Mutating a nanobody against a ProP effector

The target is a ProP effector from Niveibacterium, or possibly one domain of it. Its binding site is mostly helical, with a few loop residues, and mixes charged, polar and nonpolar side chains. The binder is a nanobody (VHH). Every structure and outcome here is computed, and none is measured.

Target sequence: MFRAWQPLAIGVDKQLIALHPEFPVKALKTALLIHTRSLPYYRNMAKATQRFALDGSIAGEVTDQQRKYASEQIGEIQRKRAEARRAAEEAEKARKAEELRQQKLQLLVSKFGGDKT

Starting nanobody: QLQLVESGGGLVQAGGSMRLSCAASGSIIDSLMGWHRQAPGKQRELVAAIIDDLTEYDDSVKGRFTISRDNTKNTVYLQMNSLKVEDTAVYYCARRPDLIGGPEYWGQGTQVTVSS

Predicted starting complex, target first:
Amino acid sequence: MFRAWQPLAIGVDKQLIALHPEFPVKALKTALLIHTRSLPYYRNMAKATQRFALDGSIAGEVTDQQRKYASEQIGEIQRKRAEARRAAEEAEKARKAEELRQQKLQLLVSKFGGDKT
Amino acid sequence: QLQLVESGGGLVQAGGSMRLSCAASGSIIDSLMGWHRQAPGKQRELVAAIIDDLTEYDDSVKGRFTISRDNTKNTVYLQMNSLKVEDTAVYYCARRPDLIGGPEYWGQGTQVTVSS
Repeated sequence: MFRAWQPLAIGVDKQLIALHPEFPVKALKTALLIHTRSLPYYRNMAKATQRFALDGSIAGEVTDQQRKYASEQIGEIQRKRAEARRAAEEAEKARKAEELRQQKLQLLVSKFGGDKT
Repeated sequence: QLQLVESGGGLVQAGGSMRLSCAASGSIIDSLMGWHRQAPGKQRELVAAIIDDLTEYDDSVKGRFTISRDNTKNTVYLQMNSLKVEDTAVYYCARRPDLIGGPEYWGQGTQVTVSS
């Protein structure tokens, strides 16, 4: 179990693979890739100076280059989320406009479709 | 100590194709290798990444770009098809020595310019 989103020590991936021979290596690598590329992990990486081993001890440093990279990735993720949100809002507006158009057409059909009572 | 040398950039018309290469001075077998790009006035963004047989792509390039590698030549490739003007950027090769570390080694970059 990873503690929160603490920066992980270099080599932890190899340690986890060795400690868990029962897990498919591809699945473990995929989980680590997802974890280390997540927004919460990048936020911690952007501010941190130290890395942590599996036992919680301090094991290595986060470099200035790695902090800068994490900050850039945060900006990229946030930009993409804002774009997706705007596109979803535009799609919803288009859907509601189509519903209103269909309602107006139904009213026209009923008006010209003859007596109903 | 590891050196990364990009090649294959240049000028190409929209709709065209281009292949970038990244030669490493050492083994890339256990490394997460990636291509990043930086357009004028924008932040550096991940384009594609590869470790073992796992690949991942930015949504803007899925279906158009393919990352691959040749471990015997210590070389990573980026095949870029159906190029668009917005793909214009300096493309950087980067190496993370494992899944945990951030990018540690960067190439000098190669310019890709897509004209309409």

Residues are numbered sequentially along each chain, not by an antibody scheme. At the start, the binder's CDR3 loop lies against target Leu8, Asp13, Lys29, Leu32 and Tyr69. Acidic CDR2 residues pair with target Lys26, Lys29, Arg37 and Lys80, while the framework meets target Tyr69, Glu72, Glu76 and Arg79. Each trial mutates the best design so far, called the reference, and is compared with it.

Trial 1 is Leu99→Gln/Gly101→Gln, and predicted binding is lower. In CDR3, Leu99 rests against target Asp13, Lys29 and Leu32, with backbone hydrogen bonds to Asp13 and Thr36, while Gly101 grazes target Ile10 and Arg51. The variant cannot be placed reliably. Glutamine may be too polar for the first position or too bulky for the second.

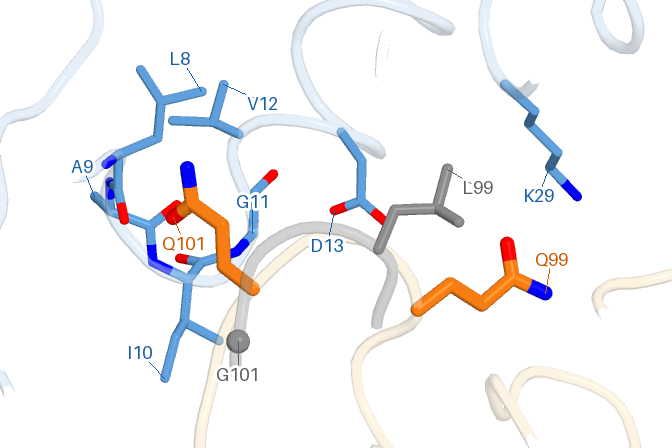
Leu99→Gln/Gly101→Gln laid onto the reference pose, with old side chains gray, new ones orange and target residues, including Ile10, Asp13 and Lys29, blue. Throughout, dashed lines are the polar contacts of just the one model drawn; the text counts only contacts that most of the models share.

Trial 2 evaluates Leu54→Gly/Ile100→Tyr, and the prediction is unfavorable. Leu54 in CDR2 leans on target Lys26, and Ile100 in CDR3 on target Leu8 and Asp13. Glycine removes a packing side chain and tyrosine adds a large ring. Either could be costly, but the variant has no dependable pose to show which.

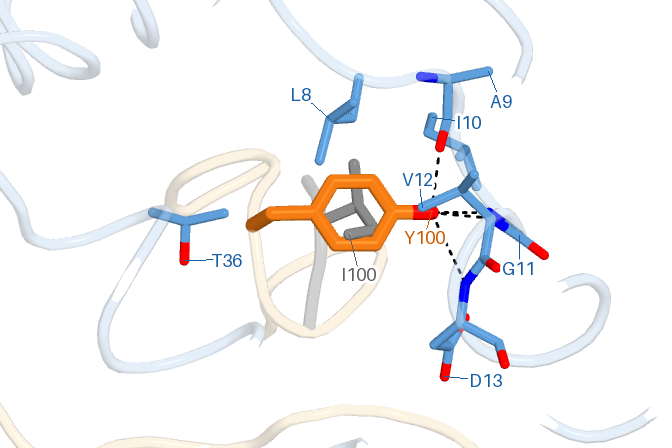
Ile100→Tyr near target Leu8, Val12, Asp13 and Thr36.

In trial 3, Ile100→Phe/Pro103→Thr is a large step backward in predicted binding. Besides replacing Ile100 with an aromatic residue, it removes a CDR3 proline that lies against target Tyr69 and hydrogen-bonds through its backbone to target Gln65. The new contacts are uncertain, though crowding at 100 and a looser loop at 103 are both plausible.

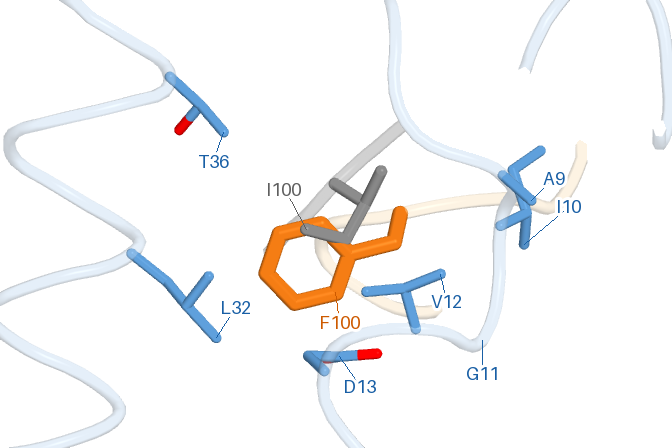
Ile100→Phe laid onto the reference pose, near target Val12, Asp13, Leu32 and Thr36.

Trial 4, Asp53→Glu, roughly matches the reference in computed binding. The longer CDR2 side chain keeps its charge but loses the salt bridge to target Lys26. Elsewhere, binder Leu54 gains packing against target Lys29, and the backbone of binder Glu104 bonds to target Gln65. The bridge seems dispensable or compensated, and the starting design remains the reference.

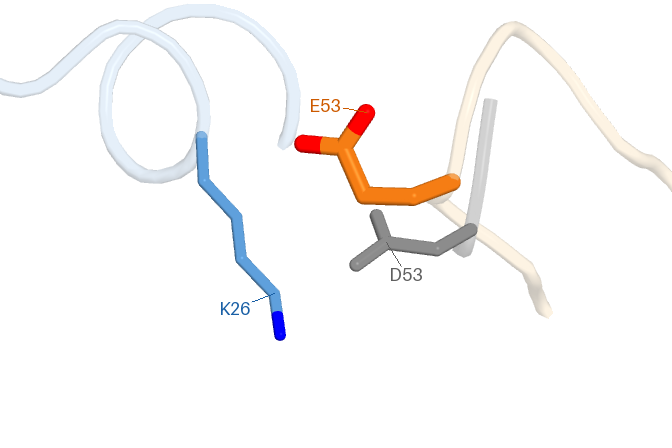
Asp53→Glu beside target Lys26.

In trial 5, modeling suggests that Asp98→Leu/Gly101→Asp loosens binding. Asp98 in CDR3 hydrogen-bonds to the backbone of target Gly11 but also touches the like-charged target Asp13. Leucine would remove both the repulsion and the bond, while aspartate at 101 adds bulk and charge near target Ile10 and Arg51. No trustworthy pose emerges, and the two effects cannot be separated.

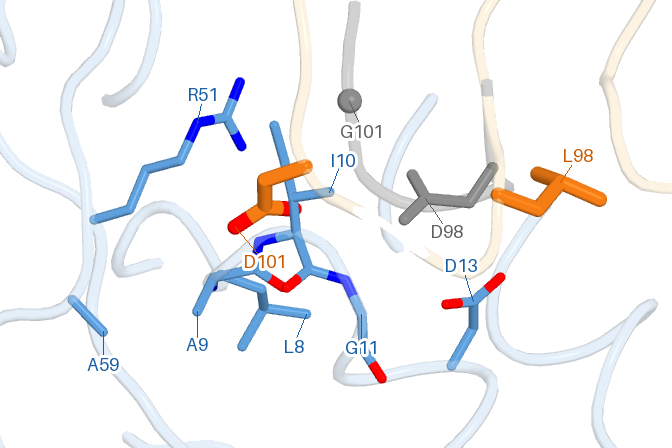
Asp98→Leu/Gly101→Asp laid onto the reference pose, near target Ile10, Gly11, Asp13 and Arg51.

For Ser31→Tyr/Gly102→Pro, trial 6, predicted binding is higher. Gly102 in CDR3 only brushes target Arg51 and Gln66, whereas proline settles against Gln66 and Tyr69. Its ring offers nonpolar surface and may stiffen the loop. Position 31 in CDR1 makes no lasting contact before or after, so proline is the likelier contributor, although it is not tested alone.

The pair has apparent costs too. Binder His36 loses its hydrogen bond to target Tyr69, binder Asp53 its bridge to target Lys26, and binder Leu99 its contact with target Leu32. Binder Lys42 also nears the like-charged target Arg79. Both mutations nevertheless enter the reference.

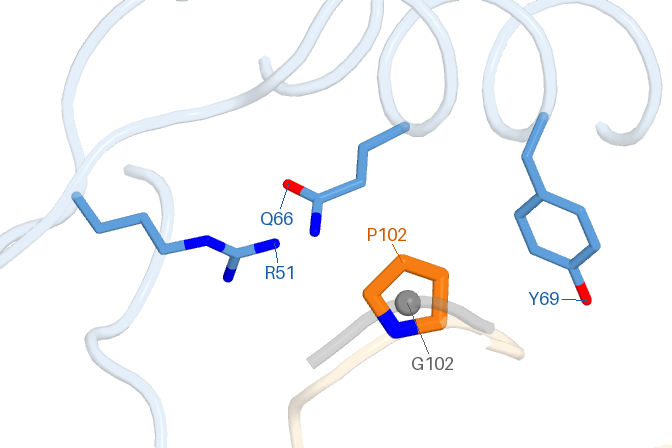
Gly102→Pro with target Arg51, Gln66 and Tyr69.

Trial 7 evaluates Asp52→Gln/Asp98→Ile, and the prediction is strongly unfavorable. Asp52 in CDR2 forms a salt bridge with target Lys29 that neutral glutamine cannot reproduce. Likewise, an isoleucine side chain at 98 cannot bond to target Gly11. These losses may explain the result, but the variant's placement is unresolved.

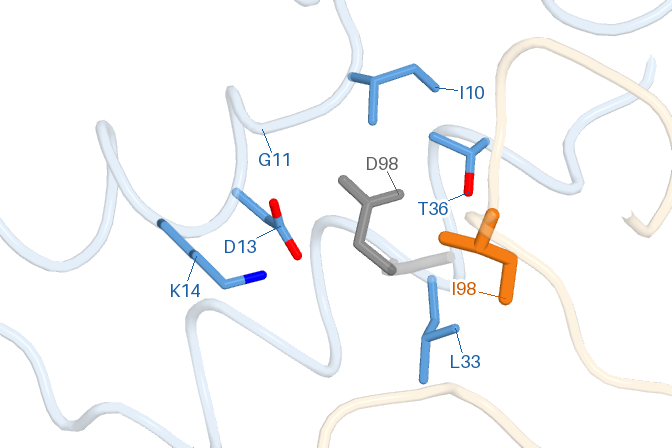
Asp98→Ile laid onto the reference pose, near target Ile10, Gly11 and Asp13.

In trial 8, Asp98→Lys is a major setback in predicted binding. Reversing a charge beside target Asp13 should in principle turn repulsion into attraction, yet no convincing complex results. In this reference, losing the bond to target Gly11 or adding positive charge near the binder's own Arg96 may outweigh that benefit.

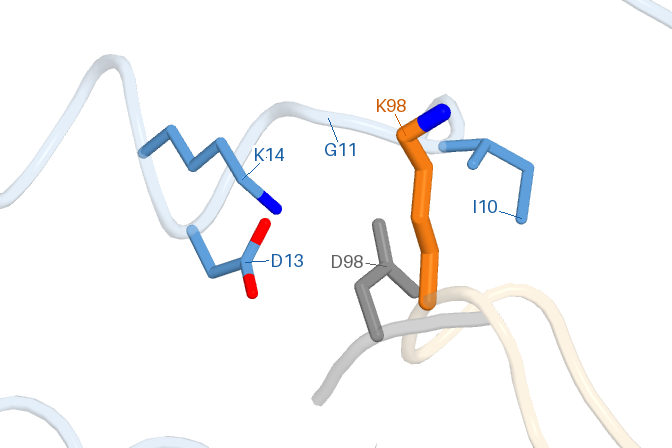
Asp98→Lys laid onto the reference pose, near target Ile10, Gly11, Asp13 and Lys14.

Trial 9 applies Ile100→Phe/Pro103→Thr to the current reference and is predicted to underperform it by a wide margin. Once more the residues touching target Leu8, Asp13 and Tyr69 are replaced, and once more the pose is uncertain. Having Tyr31 and Pro102 in the binder does not rescue this pair.

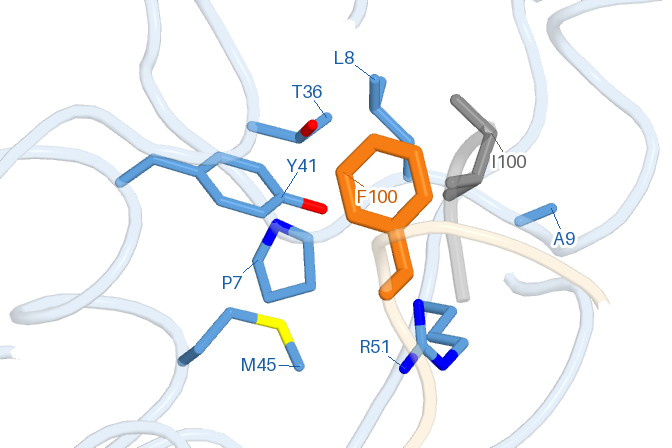
Ile100→Phe laid onto the reference pose, near target Leu8, Thr36, Tyr41 and Met45.

In trial 10, the modeled complex suggests that Ile51→Val/Arg96→Asp tightens binding. Arg96 in CDR3 scarcely reaches target Thr36, while aspartate forms a salt bridge with target Arg37. An acid plausibly suits this basic spot better, although the CDR2 valine, which newly skims target Leu33, may also contribute.

In the framework, His36 hydrogen-bonds to and rests against target Tyr69, and Arg44 pairs with target Glu72. Meanwhile binder Glu56 gives up its bridge to target Arg37, and target Asp13 loses its bond to the binder's Leu99 backbone and its contact with Ile100. Both mutations are carried forward.

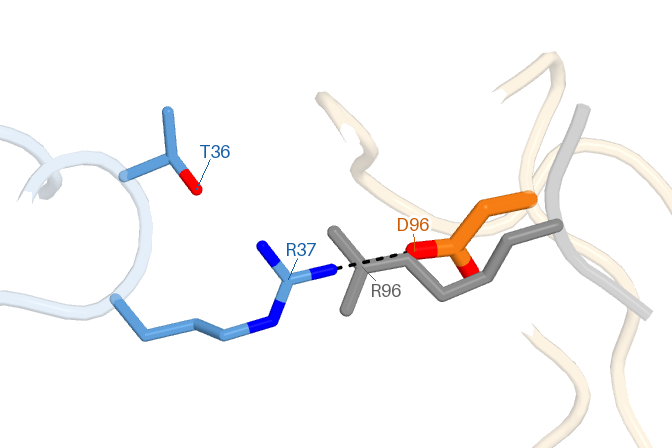
Arg96→Asp with target Thr36 and Arg37.

For Leu99→Trp/Glu104→Asn, trial 11, predicted binding is much lower. In the reference, Leu99 nestles among target Asp13, Lys29, Leu32 and Leu33. Tryptophan keeps the first two and adds a hydrogen bond to Asp13, but loses both leucines. Position 104 in CDR3 stays marginal, grazing target Gln65 before and Gln65 and Gln66 after. The likely lesson is that a new hydrogen bond need not repay lost nonpolar packing.

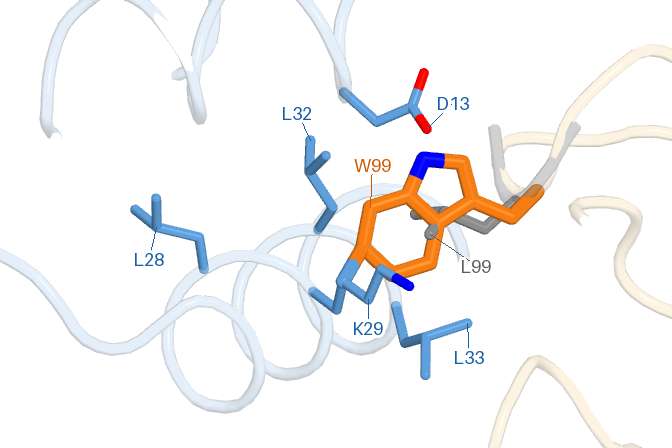
Leu99→Trp with target Asp13, Lys29, Leu32 and Leu33.

Trial 12 evaluates Pro97→Glu/Pro102→Glu, and the computed effect is strongly unfavorable. Pro97 in CDR3 sits against target Ile10, and Pro102 now touches target Met45, Gln66 and Tyr69. The variant has no reliable pose. Flexible, charged side chains probably substitute poorly for rigid rings on these largely nonpolar surfaces.

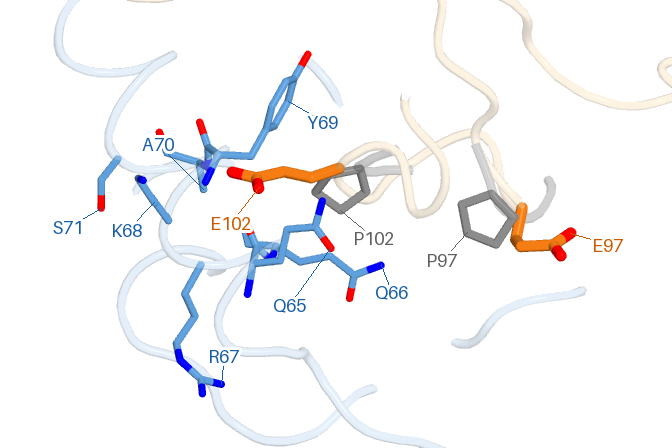
Pro97→Glu/Pro102→Glu laid onto the reference pose, with target Gln65, Gln66 and Tyr69.

In trial 13, Asp98→Ile/Ile100→Leu is a large step backward in expected binding. Asp98 touches target Ile10 and bonds to Gly11, while Ile100 fits among target Leu8, Val12, Leu32 and Thr36. Leucine is as large as isoleucine but branches differently, which could matter in a snug site. With the pose unresolved and position 98 also changed, the cause remains open.

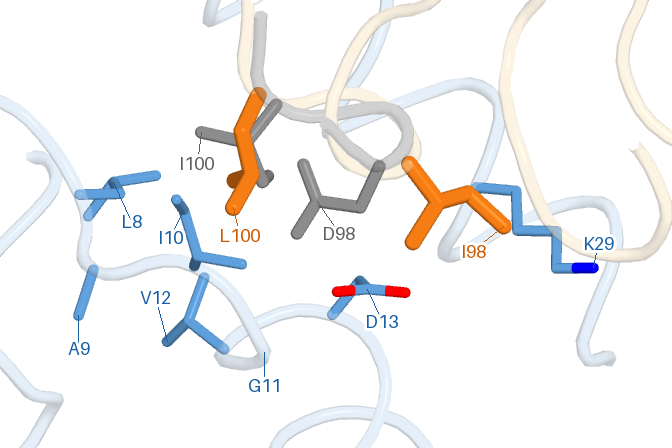
Asp98→Ile/Ile100→Leu near target Leu8, Ile10, Gly11, Val12 and Asp13.

Trial 14, Ile100→Leu/Pro102→Asp, is predicted to fall far short of the reference. The same change of branching now comes with an acid in place of the proline that meets target Met45, Gln66 and Tyr69. Either mutation could disturb CDR3 packing, and the model does not settle on new contacts.

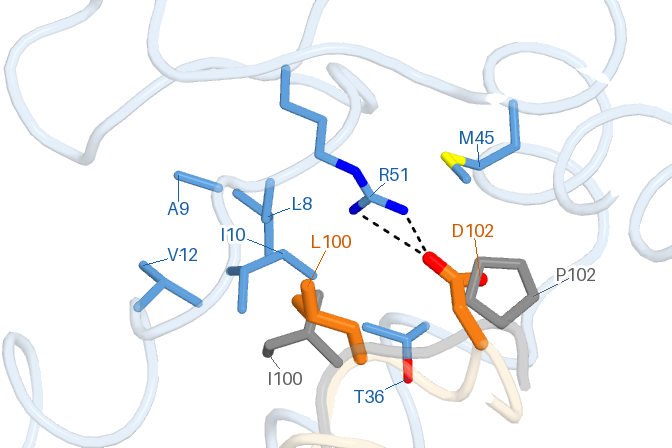
Ile100→Leu/Pro102→Asp near target Leu8, Val12, Thr36, Met45 and Arg51.

In trial 15, the modeled complex suggests that Asp98→Lys tightens binding. Lysine keeps the contact with target Ile10 and gives up the bond to Gly11. It ends the repulsion with target Asp13 without forming a salt bridge. Binder Arg44 gains a backbone hydrogen bond to target Gln73, while Leu99 loses one to target Arg37 and Ile100 leaves target Thr36. The mutation joins the reference.

This same mutation fares far worse in trial 8, and the two backgrounds differ only by Ile51→Val/Arg96→Asp. Perhaps Asp96 balances the lysine's charge, or anchors the loop well enough to make the Gly11 bond expendable. A mutation's value can depend on the sequence around it.

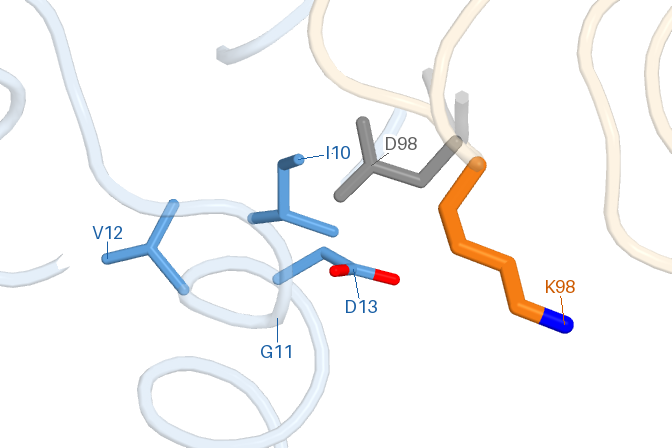
Asp98→Lys with target Ile10, Gly11, Val12 and Asp13.

For Leu54→Ile/Pro102→Glu, trial 16, predicted binding is much lower. Isoleucine preserves the contacts with target Lys26 and Lys29. Glutamate still touches target Gln66 and Tyr69, but loses Met45 and the backbone bond to Gln66, and neighboring Gly101 loses its backbone bond to target Arg51. Binder Lys98 also approaches the like-charged target Lys14, while binder Gln43 gains a backbone bond to target Glu76. The losses point toward position 102, though they do not isolate it.

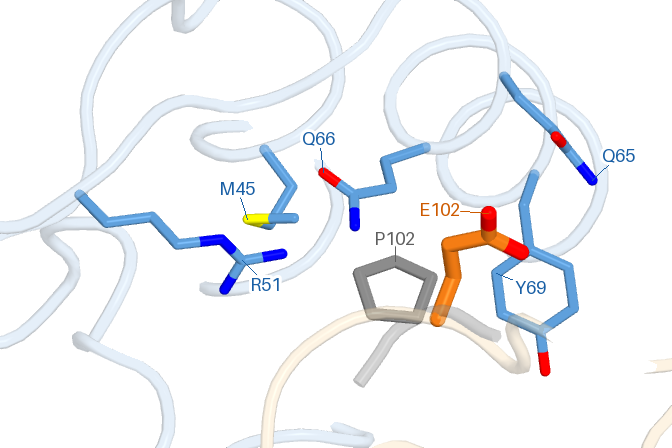
Pro102→Glu with target Met45, Arg51, Gln66 and Tyr69.

The best design is that of trial 15, carrying Ser31→Tyr/Ile51→Val/Arg96→Asp/Asp98→Lys/Gly102→Pro. It is predicted to be far better than the start, with moderate confidence in the modeled interface.

Final nanobody: QLQLVESGGGLVQAGGSMRLSCAASGSIIDYLMGWHRQAPGKQRELVAAIVDDLTEYDDSVKGRFTISRDNTKNTVYLQMNSLKVEDTAVYYCARDPKLIGPPEYWGQGTQVTVSS

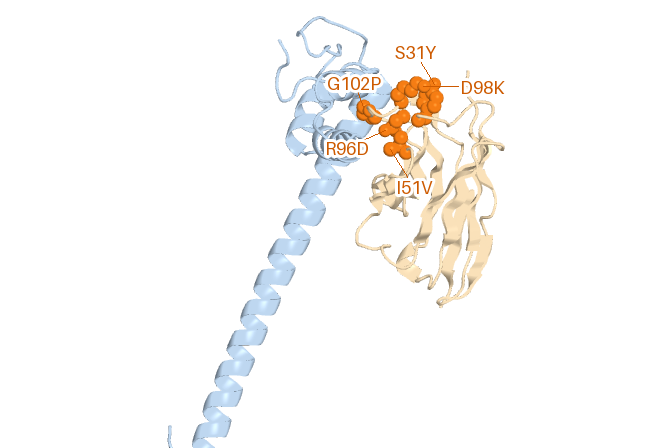
The whole final complex, with the target pale blue, the binder pale orange and side chains that differ from the start as orange spheres.

Against this target, the predictions favor a CDR3 with compact nonpolar side chains: Pro97 against target Ile10, Leu99 against target Leu32 and Leu33, Ile100 against target Leu8 and Val12, Pro102 against target Met45, Gln66 and Tyr69, and Pro103 against Tyr69 as well. Glycine at 101 supplies a backbone bond to target Arg51, and framework His36 and Trp106 complete the packing around target Tyr69.

Around that core they favor complementary charge, with binder acids at 52, 58 and 96 facing target Lys29, Lys80 and Arg37, and binder Arg44 facing target Glu72. Lysine at 98 is favored only in the background containing Val51 and Asp96. They disfavor variants with aromatic residues at 99 or 100, leucine at 100, glutamine at 99, larger residues at 101, acids at 102 or threonine at 103, though each of these warnings rests on mutations made in pairs.